# Nanobody against a bacterial DUF4125 domain protein: reading the interface mutant by mutant

The target is a DUF4125 domain-containing protein from bacteria, and the binder is a nanobody.

Target sequence: MGKSEIIDRVVDKELKMFTSVKADQPVSCQDDADGFKVFRSAQFQAWSEGTLVSYLNDLEKAESEGLNLMTMKYARMERKIPSIHENPQVIQMIGEMVAIQAGWQKEMIQKYPSVMARGRPIDELSNTAAMTSFKKYLSCELETYSQMTLTHLFRDIMNCYSTGNNMSAMIYETMVKNLGYESLVAAEEEISCR

Starting nanobody: DVQLVESGGGLVQAGGSLRVSCAASGRTFDVFVMGWFRQAPGKEREFVAAIRLKIGNTYYADSVKGRFTISRDSAKNTVYLQMNSLKPEDTAVYYCAALTNLFSEGPGKEDAYDYWGQGTQVTVSS

Structure prediction before any mutation:
């Protein structure tokens, strides 16, 4: 099974969970589904195959148990359920991944301020207290991953970090191309052209 | 800031058609999606349709799919909602909304939209 096929399966399972959270009755919108797939595929292209296989197993296990990982993420953000992981080493690994990705997010905001405008503030103490911060949102999402998936993803992140490569830049480049821009640089120039 | 001005609302008989429009002005390079929502008396505001302005991708609520068409003026930040085969259930105030976060995943989510128009009344008589 190739990486592209694994990504398609992951996105399809995530979409099913995502649409289940949104509505008391199903709201089927084909174009909403396509938009969701575009953004999620960009992230998953940056992940190693090992991380993707592990995450697909997480999704399959949750599905077989009748669990919705996206419902769990939002419940964590609202503090309706306790921390999902109890192992201090896993909690520390999540914290390290959040710190690295927050640093990459700051780089993106500094380099591409128009492209990155209106996104989540990095910290809860920035002047948008009603909006969930980037750090909190990311932390709650990572908590829904199994320890195996977190271990693989941490390796992917550390490989980028140790070589001076910003994984977030790769993801956002793919996203803006899928949204009709030639590149991050071109998108920044076009949007800031006022 | 972005200002949104709806027009074209009115009274129409069931089975008829009506076209509403929304013009965005101000900082329009920051507007990536324009959408239509509607609110009937005593009900919550609900998604109707949206369009990504740069690439033309469209999104529709199931209740209007096949009857309503959202389109854009390729040269301007103006969108149109062509409403055909209108039903009394379509009676509502129709609100235009603009989404300024380039990376929003859900153009059907009310919370994703930053700017809202004043609304235009559409009344479908039986």
């Amino acid at each position: 099974m190739g990486k592209s096929e694994i990504i398609d399966r992951v996105v399809d399972k995530e979409l099913k969970m995502f649409t289940s959270v949104k509505a008391d009755q199903p709201v089927s919108c084909q174009d909403d589904a396509d938009g969701f797939k575009v953004f999620r595929s960009a992230q998953f292209q940056a992940w190693s195959e090992g991380t993707l296989v592990s995450y697909l197993n997480d999704l399959e296990k949750a599905e077989s148990e009748g669990l919705n990982l996206m419902t769990m993420k939002y419940a964590r953000m609202e503090r309706k359920i306790p921390s999902i992981h109890e192992n201090p080493q896993v909690i520390q690994m999540i914290g390290e991944m959040v710190a690295i990705q927050a640093g990459w997010q700051k780089e993106m905001i500094q380099k591409y301020p128009s492209v990155m405008a209106r996104g989540r503030p990095i910290d809860e103490l920035s002047n948008t207290a009603a909006m969930t911060s980037f750090k909190k949102y990311l932390s709650c999402e990572l908590e829904t991953y199994s320890q195996m998936t977190l271990t693989h993803l941490f390796r992917d992140i550390m490989n980028c970090y140790s070589t001076g490569n910003n994984m977030s830049a790769m993801i956002y480049e793919t996203m803006v191309k899928n949204l009709g821009y030639e590149s991050l640089v071109a998108a920044e120039e076009e949007i800031s052209c006022r | 800031d972005v200002q949104l001005v709806e027009s074209g609302g009115g009274l129409v008989q069931a089975g008829g058609s009506l076209r509403v429009s929304c013009a965005a002005s101000g900082r329009t390079f920051d507007v990536f999606v324009m959408g239509w929502f509607r609110q009937a008396p005593g009900k919550e505001r609900e998604f109707v349709a949206a369009i990504r302005l740069k690439i033309g991708n469209t999104y529709y609520a199931d209740s209007v799919k096949g009857r309503f068409t959202i389109s854009r003026d390729s040269a301007k930040n103006t969108v149109y909602l062509q409403m055909n085969s209108l039903k009394p259930e379509d009676t509502a105030v129709y609100y235009c909304a603009a989404l300024t976060n380039l990376f929003s995943e859900g153009p059907g989510k009310e919370d994703a939209y930053d700017y809202w128009g004043q609304g235009t009344q559409v009344t479908v008589s039986s």

Both chains are numbered sequentially, so the nanobody numbers are not Kabat or IMGT numbers. The structures and the binding outcomes below were all computed by a structure prediction model; nothing here was measured.

In the starting model, the nanobody met a mixed surface. CDR3 supplied Phe103, which sat among the target's Val115, Tyr172, Met175, Val176 and Leu179. Its neighbor Leu102 touched the target's Leu179 and Tyr181, while Thr100 hydrogen-bonded to the target's Arg118 and Asn101 lay against that same arginine. From CDR2, Arg52 and Ile55 rested on the target's Leu179, and Lys54 formed a salt bridge with the target's Glu190. Tyr59 sat by the target's Asp31 and Asp32. In CDR1, Phe32 covered the target's Ile191.

Each mutant below was built on the reference, meaning the best design so far. Try guessing each result before reading on.

## 1. Y59D and F103N

Y59D changed a CDR2 tyrosine that lay against the target's Asp31 and Asp32. F103N replaced the CDR3 phenylalanine surrounded by the target's Val115, Tyr172, Met175, Val176 and Leu179.

Consider Y59D with F103N, which was predicted to worsen binding by a wide margin. The reference stayed as it was. The model gave no dependable placement for this mutant, so its new contacts can't be read. A likely factor is charge, since Asp59 would bring a third acid close to two others, but the pair was never separated.

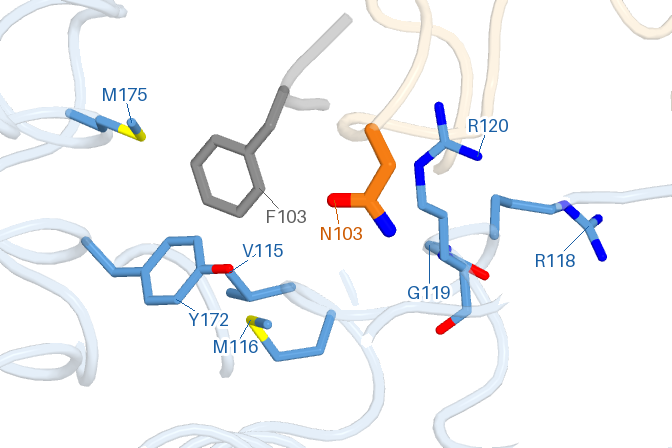
Close-up of F103N laid onto the earlier design's pose, with the old side chain gray, the new one orange, and target residues including Val115, Tyr172 and Met175 in blue. These views use one predicted model apiece and draw its polar contacts as dashes; the text counts only contacts that most of the models share.

## 2. R52I, L102I and F103Y

R52I altered the CDR2 arginine resting on the target's Leu179. L102I reshaped the CDR3 leucine that touched the target's Leu179 and Tyr181. F103Y kept the aromatic ring among the target's Val115, Tyr172, Met175, Val176 and Leu179, but added a hydroxyl.

The triple mutant's affinity for the target was estimated to be far lower than that of the reference, which was kept. Again the model could not settle on a pose. The added hydroxyl may have been unwelcome in a largely nonpolar pocket, though any of the three substitutions could have contributed.

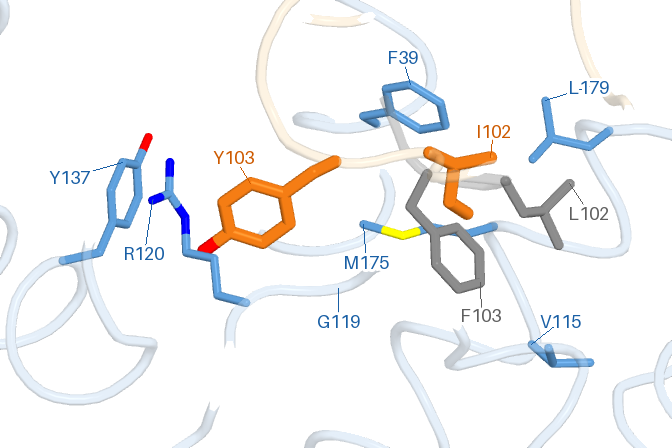
Close-up of F103Y and L102I laid onto the earlier design's pose, with the target's Phe39, Val115, Met175 and Leu179 among the residues drawn.

## 3. T100E and L102Y

Both substitutions fell in CDR3. Thr100 hydrogen-bonded to the target's Arg118, and T100E put an acid there. L102Y swapped the leucine beside the target's Leu179 and Tyr181 for a larger aromatic residue.

For T100E plus L102Y, the model expected binding to fall sharply, and the reference did not change. No trustworthy pose came back. An acid facing Arg118 looks sensible on charge alone, so the bulk of Tyr102 may have been the problem, but the contacts cannot confirm that.

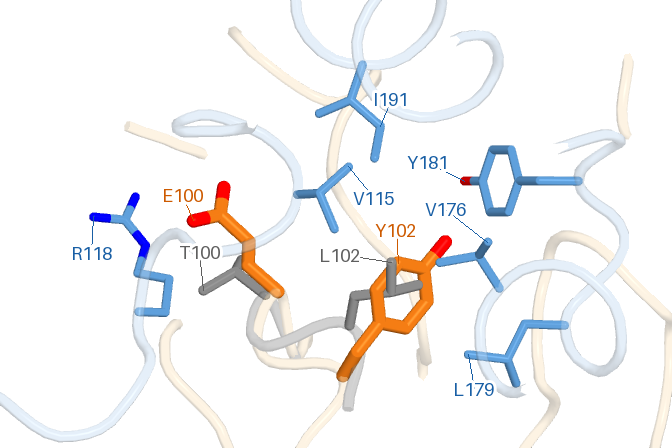
Close-up of L102Y and T100E laid onto the earlier design's pose, with the target's Arg118, Leu179 and Tyr181 among the residues drawn.

## 4. F29L, L102Y and F103W

F29L trimmed a CDR1 phenylalanine that only grazed the target's Glu190, Ile191, Cys193 and Arg194. L102Y returned at the leucine beside Leu179 and Tyr181. F103W put the largest aromatic side chain into the pocket formed by the target's Val115, Tyr172, Met175, Val176 and Leu179.

Here's the takeaway for this trio: predicted binding deteriorated badly, and the reference survived. The model's placement was too uncertain to interpret. Two of the three substitutions added bulk in CDR3, which may have been more than the site could hold.

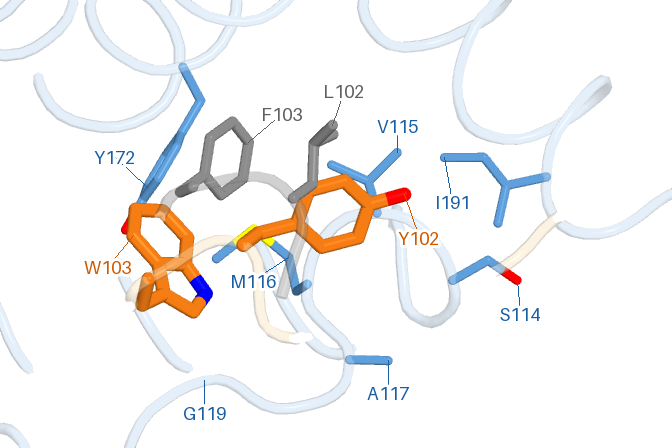
Close-up of F103W and L102Y laid onto the earlier design's pose, with the target's Val115, Met116 and Tyr172 among the residues drawn.

## 5. N57K, E105M and G106R

Asn57 in CDR2 made no steady contact with the target, and N57K gave it a positive charge. In CDR3, Glu105 lay against the target's Phe39, and E105M removed its charge. Gly106 had no lasting contact before G106R.

Consider this triple mutant, which was predicted to improve binding. All three substitutions were carried forward into a new reference. Lys57 now formed a salt bridge with the target's Asp34, Met105 spread over the target's Cys29, Gly35, Phe36 and Phe39, and Arg106 touched the target's Ser28. The likely reason is better matching: a positive charge met an acid, and a nonpolar side chain met phenylalanines. The individual shares are unknown.

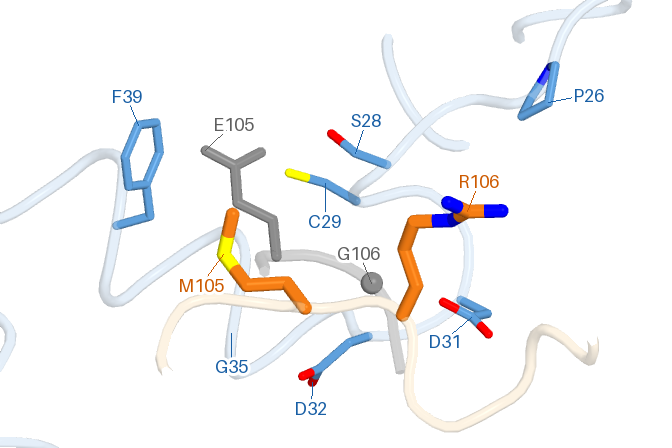
Close-up of E105M and G106R, with the target's Ser28, Cys29, Gly35 and Phe39 among the residues drawn.

## 6. F32Y and L102I

Phe32 in CDR1 covered the target's Ile191, and F32Y added a hydroxyl to it. Leu102, which in the new reference rested on the target's Val115 and Leu179, became isoleucine.

The F32Y/L102I mutant's affinity for the target was estimated to be lower than that of the reference, so neither substitution was kept. Tyr32 made only light contact with the target's Tyr181, Ile191 and Arg194, while Ile102 moved to Tyr181. Phe29 gained contact with the target's Arg194, but Lys57 no longer lay against Asp34. The added polarity may have suited Ile191 poorly.

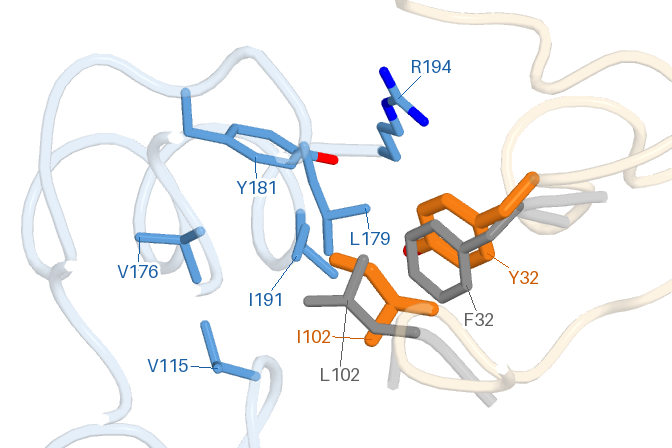
Close-up of L102I and F32Y, with the target's Val115, Leu179, Tyr181 and Ile191 among the residues drawn.

## 7. F32L, P107I and D114K

F32L shrank the CDR1 side chain over the target's Ile191. P107I changed a CDR3 proline that touched the target's Asp32. D114K reversed the charge of a CDR3 residue with no steady target contact.

For this triple mutant, the model expected binding to fall steeply, and the reference held its place. Leu32 just grazed the target's Tyr181, and Ile107 had no lasting contact. Lys114 ended up close to the target's Arg118, where repulsion between like charges probably hurt, although the other two losses may have mattered too.

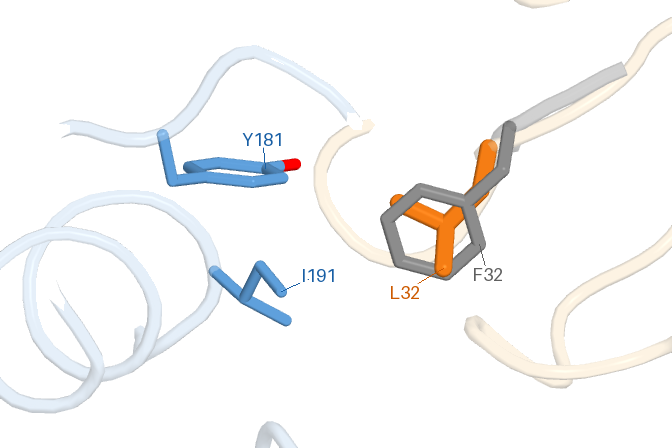
Close-up of F32L, with the target's Tyr181 and Ile191 drawn.

## 8. L102I, P107G and G108L

This mutant changed only CDR3. Leu102 rested on the target's Val115 and Leu179, Pro107 touched the target's Asp32, and the backbone of Gly108 hydrogen-bonded to the target's Asp31.

Here's the takeaway for L102I, P107G and G108L together: predicted binding deteriorated, and the reference stood. Ile102 kept Leu179 and picked up Tyr181 but lost Val115. Gly107 had no steady contact. Leu108 lay against Asp31 without the hydrogen bond, and a nonpolar side chain probably had little to offer that acid.

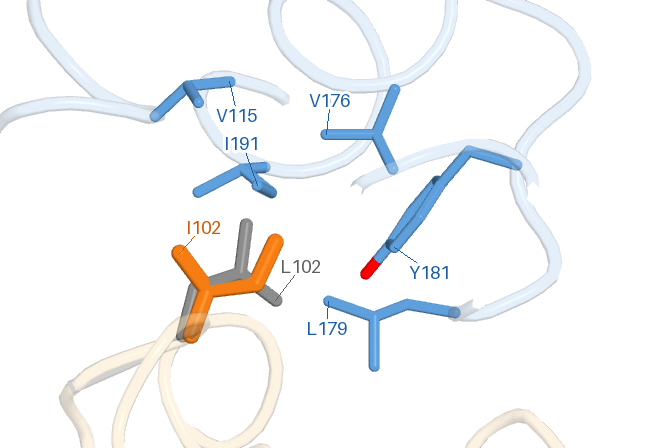
Close-up of L102I, with the target's Val115, Val176, Leu179, Tyr181 and Ile191 drawn.

## 9. N101D and L102R

Asn101 in CDR3 lay against the target's Arg118, and its side chain hydrogen-bonded to that residue's backbone. N101D made it acidic. L102R put a long, charged side chain where leucine had met the target's Val115 and Leu179.

Consider N101D with L102R, which was predicted to worsen binding greatly. The reference was retained. There was no reliable pose to inspect. An acid near Arg118 should be tolerable on charge, so the likelier trouble is a charged Arg102 facing nonpolar residues, but this is only an inference.

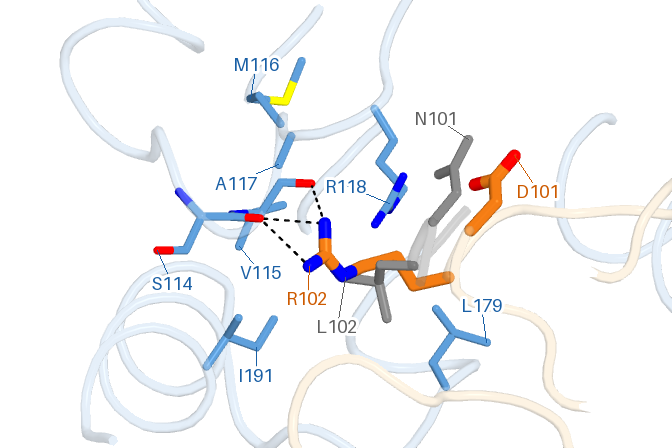
Close-up of L102R and N101D, with the target's Val115, Arg118 and Leu179 among the residues drawn.

## 10. R52N and M105L

R52N shortened the CDR2 arginine on the target's Leu179 and removed its charge. M105L exchanged one nonpolar side chain for another where Met105 met the target's Cys29, Gly35, Phe36 and Phe39.

The R52N/M105L mutant's affinity for the target was estimated to be much lower than that of the reference, which remained in force. The model returned no usable placement. Since M105L was the milder change chemically, Arg52's lost reach may have counted for more, but no mutant isolated it.

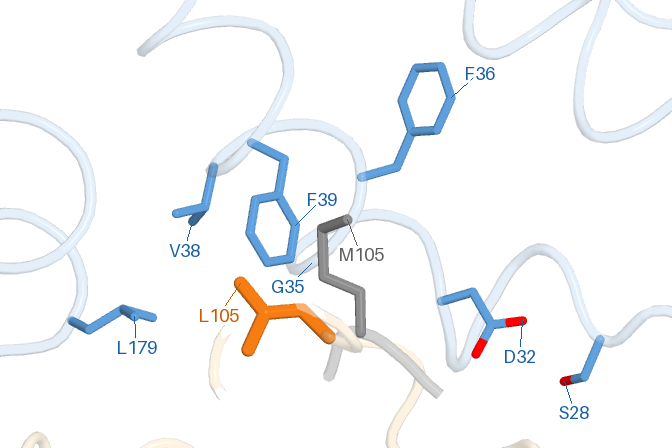
Close-up of M105L, with the target's Gly35, Phe36 and Phe39 among the residues drawn.

## 11. L102F and M105N

L102F enlarged the CDR3 side chain over the target's Val115 and Leu179. M105N put a polar amide where methionine had covered the target's Cys29, Gly35, Phe36 and Phe39.

For L102F plus M105N, the model expected binding to drop heavily, and the reference was untouched. The pose was again unresolved. A polar Asn105 probably suited the two target phenylalanines less well than methionine did, while Phe102's contribution remains unclear.

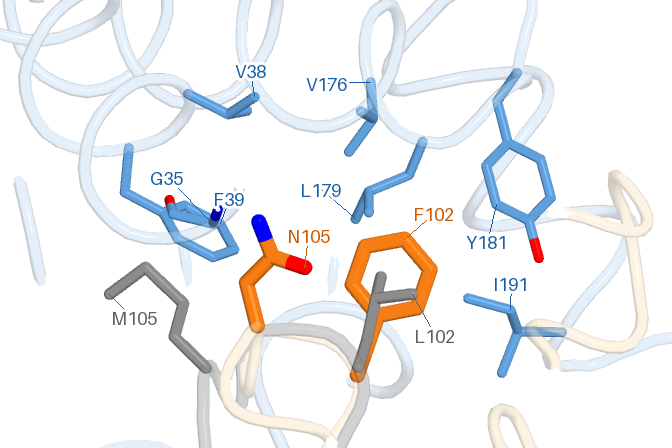
Close-up of L102F and M105N, with the target's Gly35, Phe39, Val176 and Leu179 among the residues drawn.

## 12. F29N, P107V and G108R

Phe29 in CDR1 only skimmed the target's Ile191 and Cys193 before F29N. In CDR3, P107V changed the proline against the target's Asp32, and G108R added a long, positive side chain to the glycine whose backbone hydrogen-bonded to the target's Asp31.

Here's the takeaway for this trio: predicted binding improved, and all three substitutions joined the reference. Asn29 rested on Ile191, and its side chain hydrogen-bonded to the backbone of Cys193. Val107 made only slight contact with Asp32. Arg108 lay against Asp31, though the earlier backbone hydrogen bond was gone. Asn29's new polar contact is a plausible contributor, but not an isolated one.

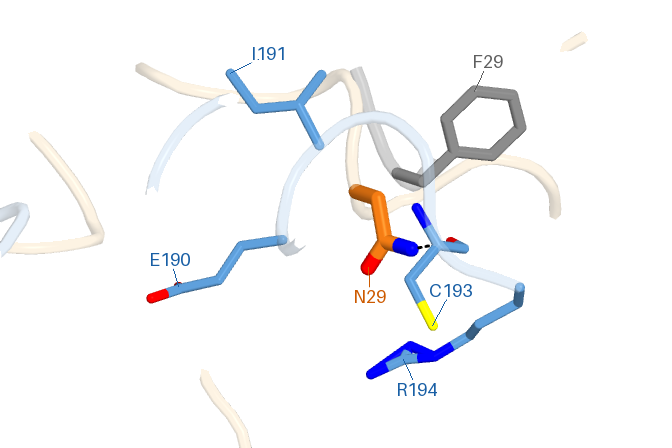
Close-up of F29N, with the target's Glu190, Ile191, Cys193 and Arg194 drawn.

## 13. N29S, M105E and R108G

N29S shortened the side chain touching the target's Ile191 and the backbone of Cys193. M105E placed an acid against the target's Gly35, Phe36 and Phe39. R108G removed the arginine lying on the target's Asp31.

Consider this triple mutant, which was predicted to worsen binding severely. The reference carried on unchanged. The whole pose shifted: Ser29 had only faint contact with Ile191 and Arg194, Glu105 kept just Phe39, Gly108 merely grazed the target's Val27, and Phe103 lost Phe39. A charged residue beside the target's phenylalanines was probably a poor match, but the three effects can't be untangled.

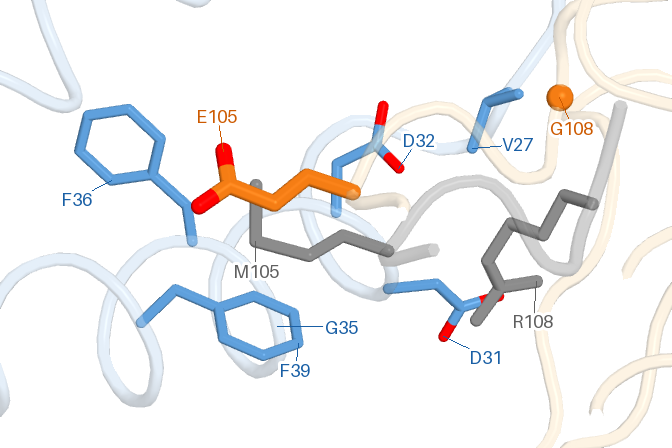
Close-up of M105E and R108G, with the target's Asp31, Gly35, Phe36 and Phe39 among the residues drawn.

## 14. F103L and R106T

Phe103 now touched the target's Phe39 as well as Val115, Tyr172, Met175, Val176 and Leu179. F103L replaced its ring with a smaller side chain. R106T shortened a CDR3 arginine that had no steady contact in this reference.

The F103L/R106T mutant's affinity for the target was estimated to be lower than that of the reference, so both were dropped. Leu103 held on to only Tyr172 and Met175. Thr106 gained a hydrogen bond to Asp32 and Leu102 gained Tyr181, but Ile55 lost Leu179. Leucine was probably too small to fill the space left by phenylalanine.

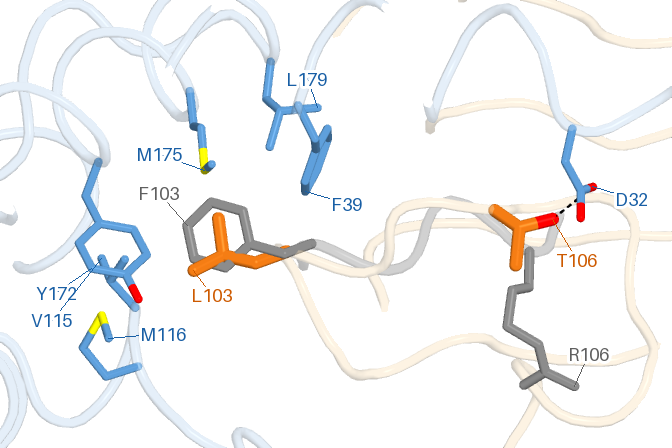
Close-up of F103L and R106T, with the target's Asp32, Phe39, Tyr172 and Met175 among the residues drawn.

## 15. D30I and V33I

Both positions were in CDR1. Asp30 only brushed the target's Ile191, and D30I made it nonpolar. Val33 had no steady target contact, and V33I enlarged it slightly.

For D30I plus V33I, the model expected binding to rise, and both became part of the reference. Their own contacts hardly changed. Elsewhere, Asn29's side chain gained a hydrogen bond to the backbone of Ile191, while Val107 rested on Asp32 and its backbone hydrogen-bonded to Asp31. The direct contacts of residues 30 and 33 don't explain the gain.

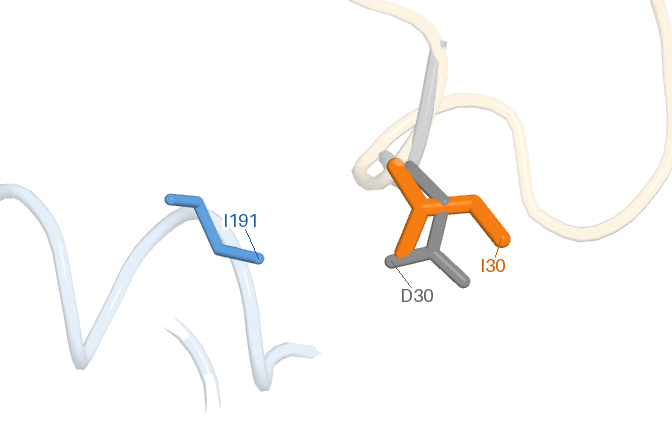
Close-up of D30I, with the target's Ile191 drawn.

## 16. I30M, R52L and R106Q

I30M changed the CDR1 residue grazing the target's Ile191. R52L removed the charge from a CDR2 arginine that now formed a salt bridge with the target's Asp32 and lay on Leu179. R106Q neutralized a CDR3 arginine lightly touching the target's Asp31.

Here's the takeaway for this trio: predicted binding deteriorated drastically, and the reference was left alone. Leu52 kept Leu179 but could not form the salt bridge. Met30 and Gln106 made only light contacts. The pose also shifted: Phe103 moved onto the target's Met116, Arg118 and Gly119, and Lys57 lost its salt bridge with Asp34. Losing Arg52's charge is a plausible cause, but not a proven one.

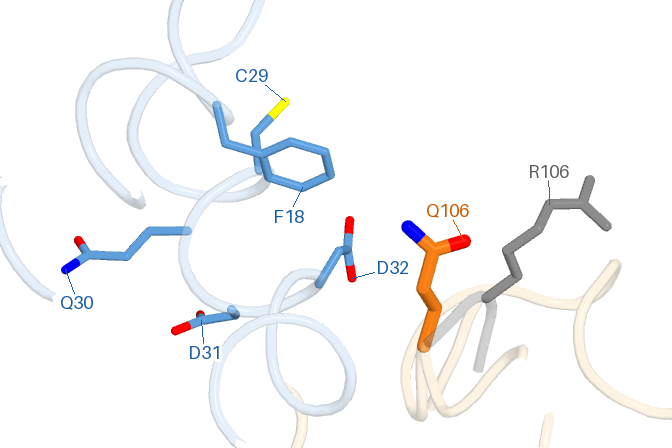
Close-up of R106Q, with the target's Phe18, Cys29, Gln30, Asp31 and Asp32 drawn.

## 17. K54D and R108Q

Lys54 in CDR2 touched the target's Gly180 and Tyr181 and formed a salt bridge with Glu190; K54D reversed its charge. R108Q removed the charge from the CDR3 arginine lying against the target's Asp31, where its backbone also hydrogen-bonded.

Consider K54D with R108Q, which was predicted to worsen binding by a large margin. Neither was adopted. Asp54 hydrogen-bonded to Tyr181 but lost the salt bridge, whereas Gln108 kept both of its predecessor's contacts with Asp31. That points toward position 54, where an acid near Glu190 would be repelled, although the pair was not tested separately.

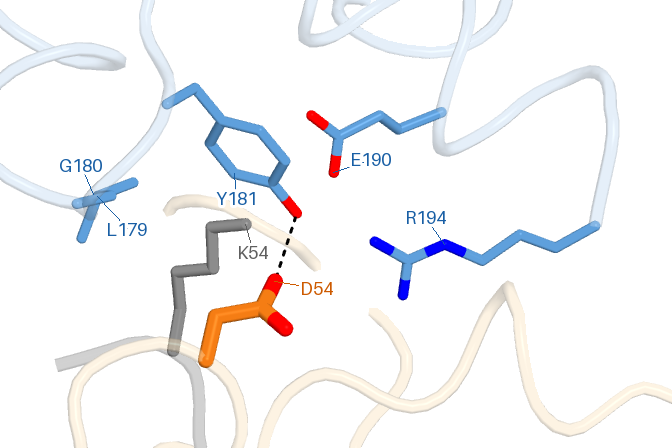
Close-up of K54D, with the target's Leu179, Gly180, Tyr181, Glu190 and Arg194 drawn.

## The final design

The best design overall was the reference from mutant 15. It carried F29N, D30I, V33I, N57K, E105M, G106R, P107V and G108R, and was predicted to bind far better than the starting nanobody.

Final nanobody: DVQLVESGGGLVQAGGSLRVSCAASGRTNIVFIMGWFRQAPGKEREFVAAIRLKIGKTYYADSVKGRFTISRDSAKNTVYLQMNSLKPEDTAVYYCAALTNLFSMRVRKEDAYDYWGQGTQVTVSS

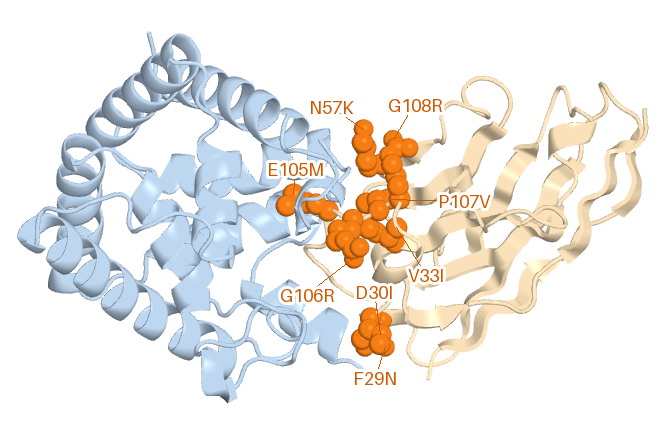
The whole final complex, with the target pale blue, the binder pale orange, and the side chains that differ from the start shown as orange spheres.

## What this target wants from a binder

The predictions favored a nonpolar CDR3 center. Phe103 filled the pocket lined by the target's Phe39, Val115, Tyr172, Met175, Val176 and Leu179, and every mutant that changed it to Asn, Tyr, Trp or Leu was predicted to be worse. Leu102 was similar: Ile, Tyr, Arg and Phe all appeared in losing mutants. Each of those mutants carried other changes too, so the safe advice is to keep both residues, not to treat either as proven essential.

At position 105, methionine suited the target's Gly35, Phe36 and Phe39. Mutants with Leu, Asn or Glu there lost, always in company. Phe32 over the target's Ile191 also looked worth keeping, since neither Tyr nor Leu came through.

Around this center, the predictions favored positive charge facing the target's acids: Lys54 toward Glu190, Lys57 toward Asp34, and Arg52 toward Asp32. Avoid an acid at position 54, and be wary of removing Arg52's charge. Near the target's Arg118, the final model kept Thr100, Asn101 and Asp114, the last as a salt bridge, so a lysine at 114 is a poor bet.

At the edge, Asn29 offered a side chain that could hydrogen-bond to the backbone of the target's Ile191 and Cys193. Arg108 sat well by Asp31, but Gln108 made the same contacts, so its charge may not be essential. The benefit linked to Ile30 and Ile33 is still unexplained by their contacts, and is best kept as an observation, not a rule.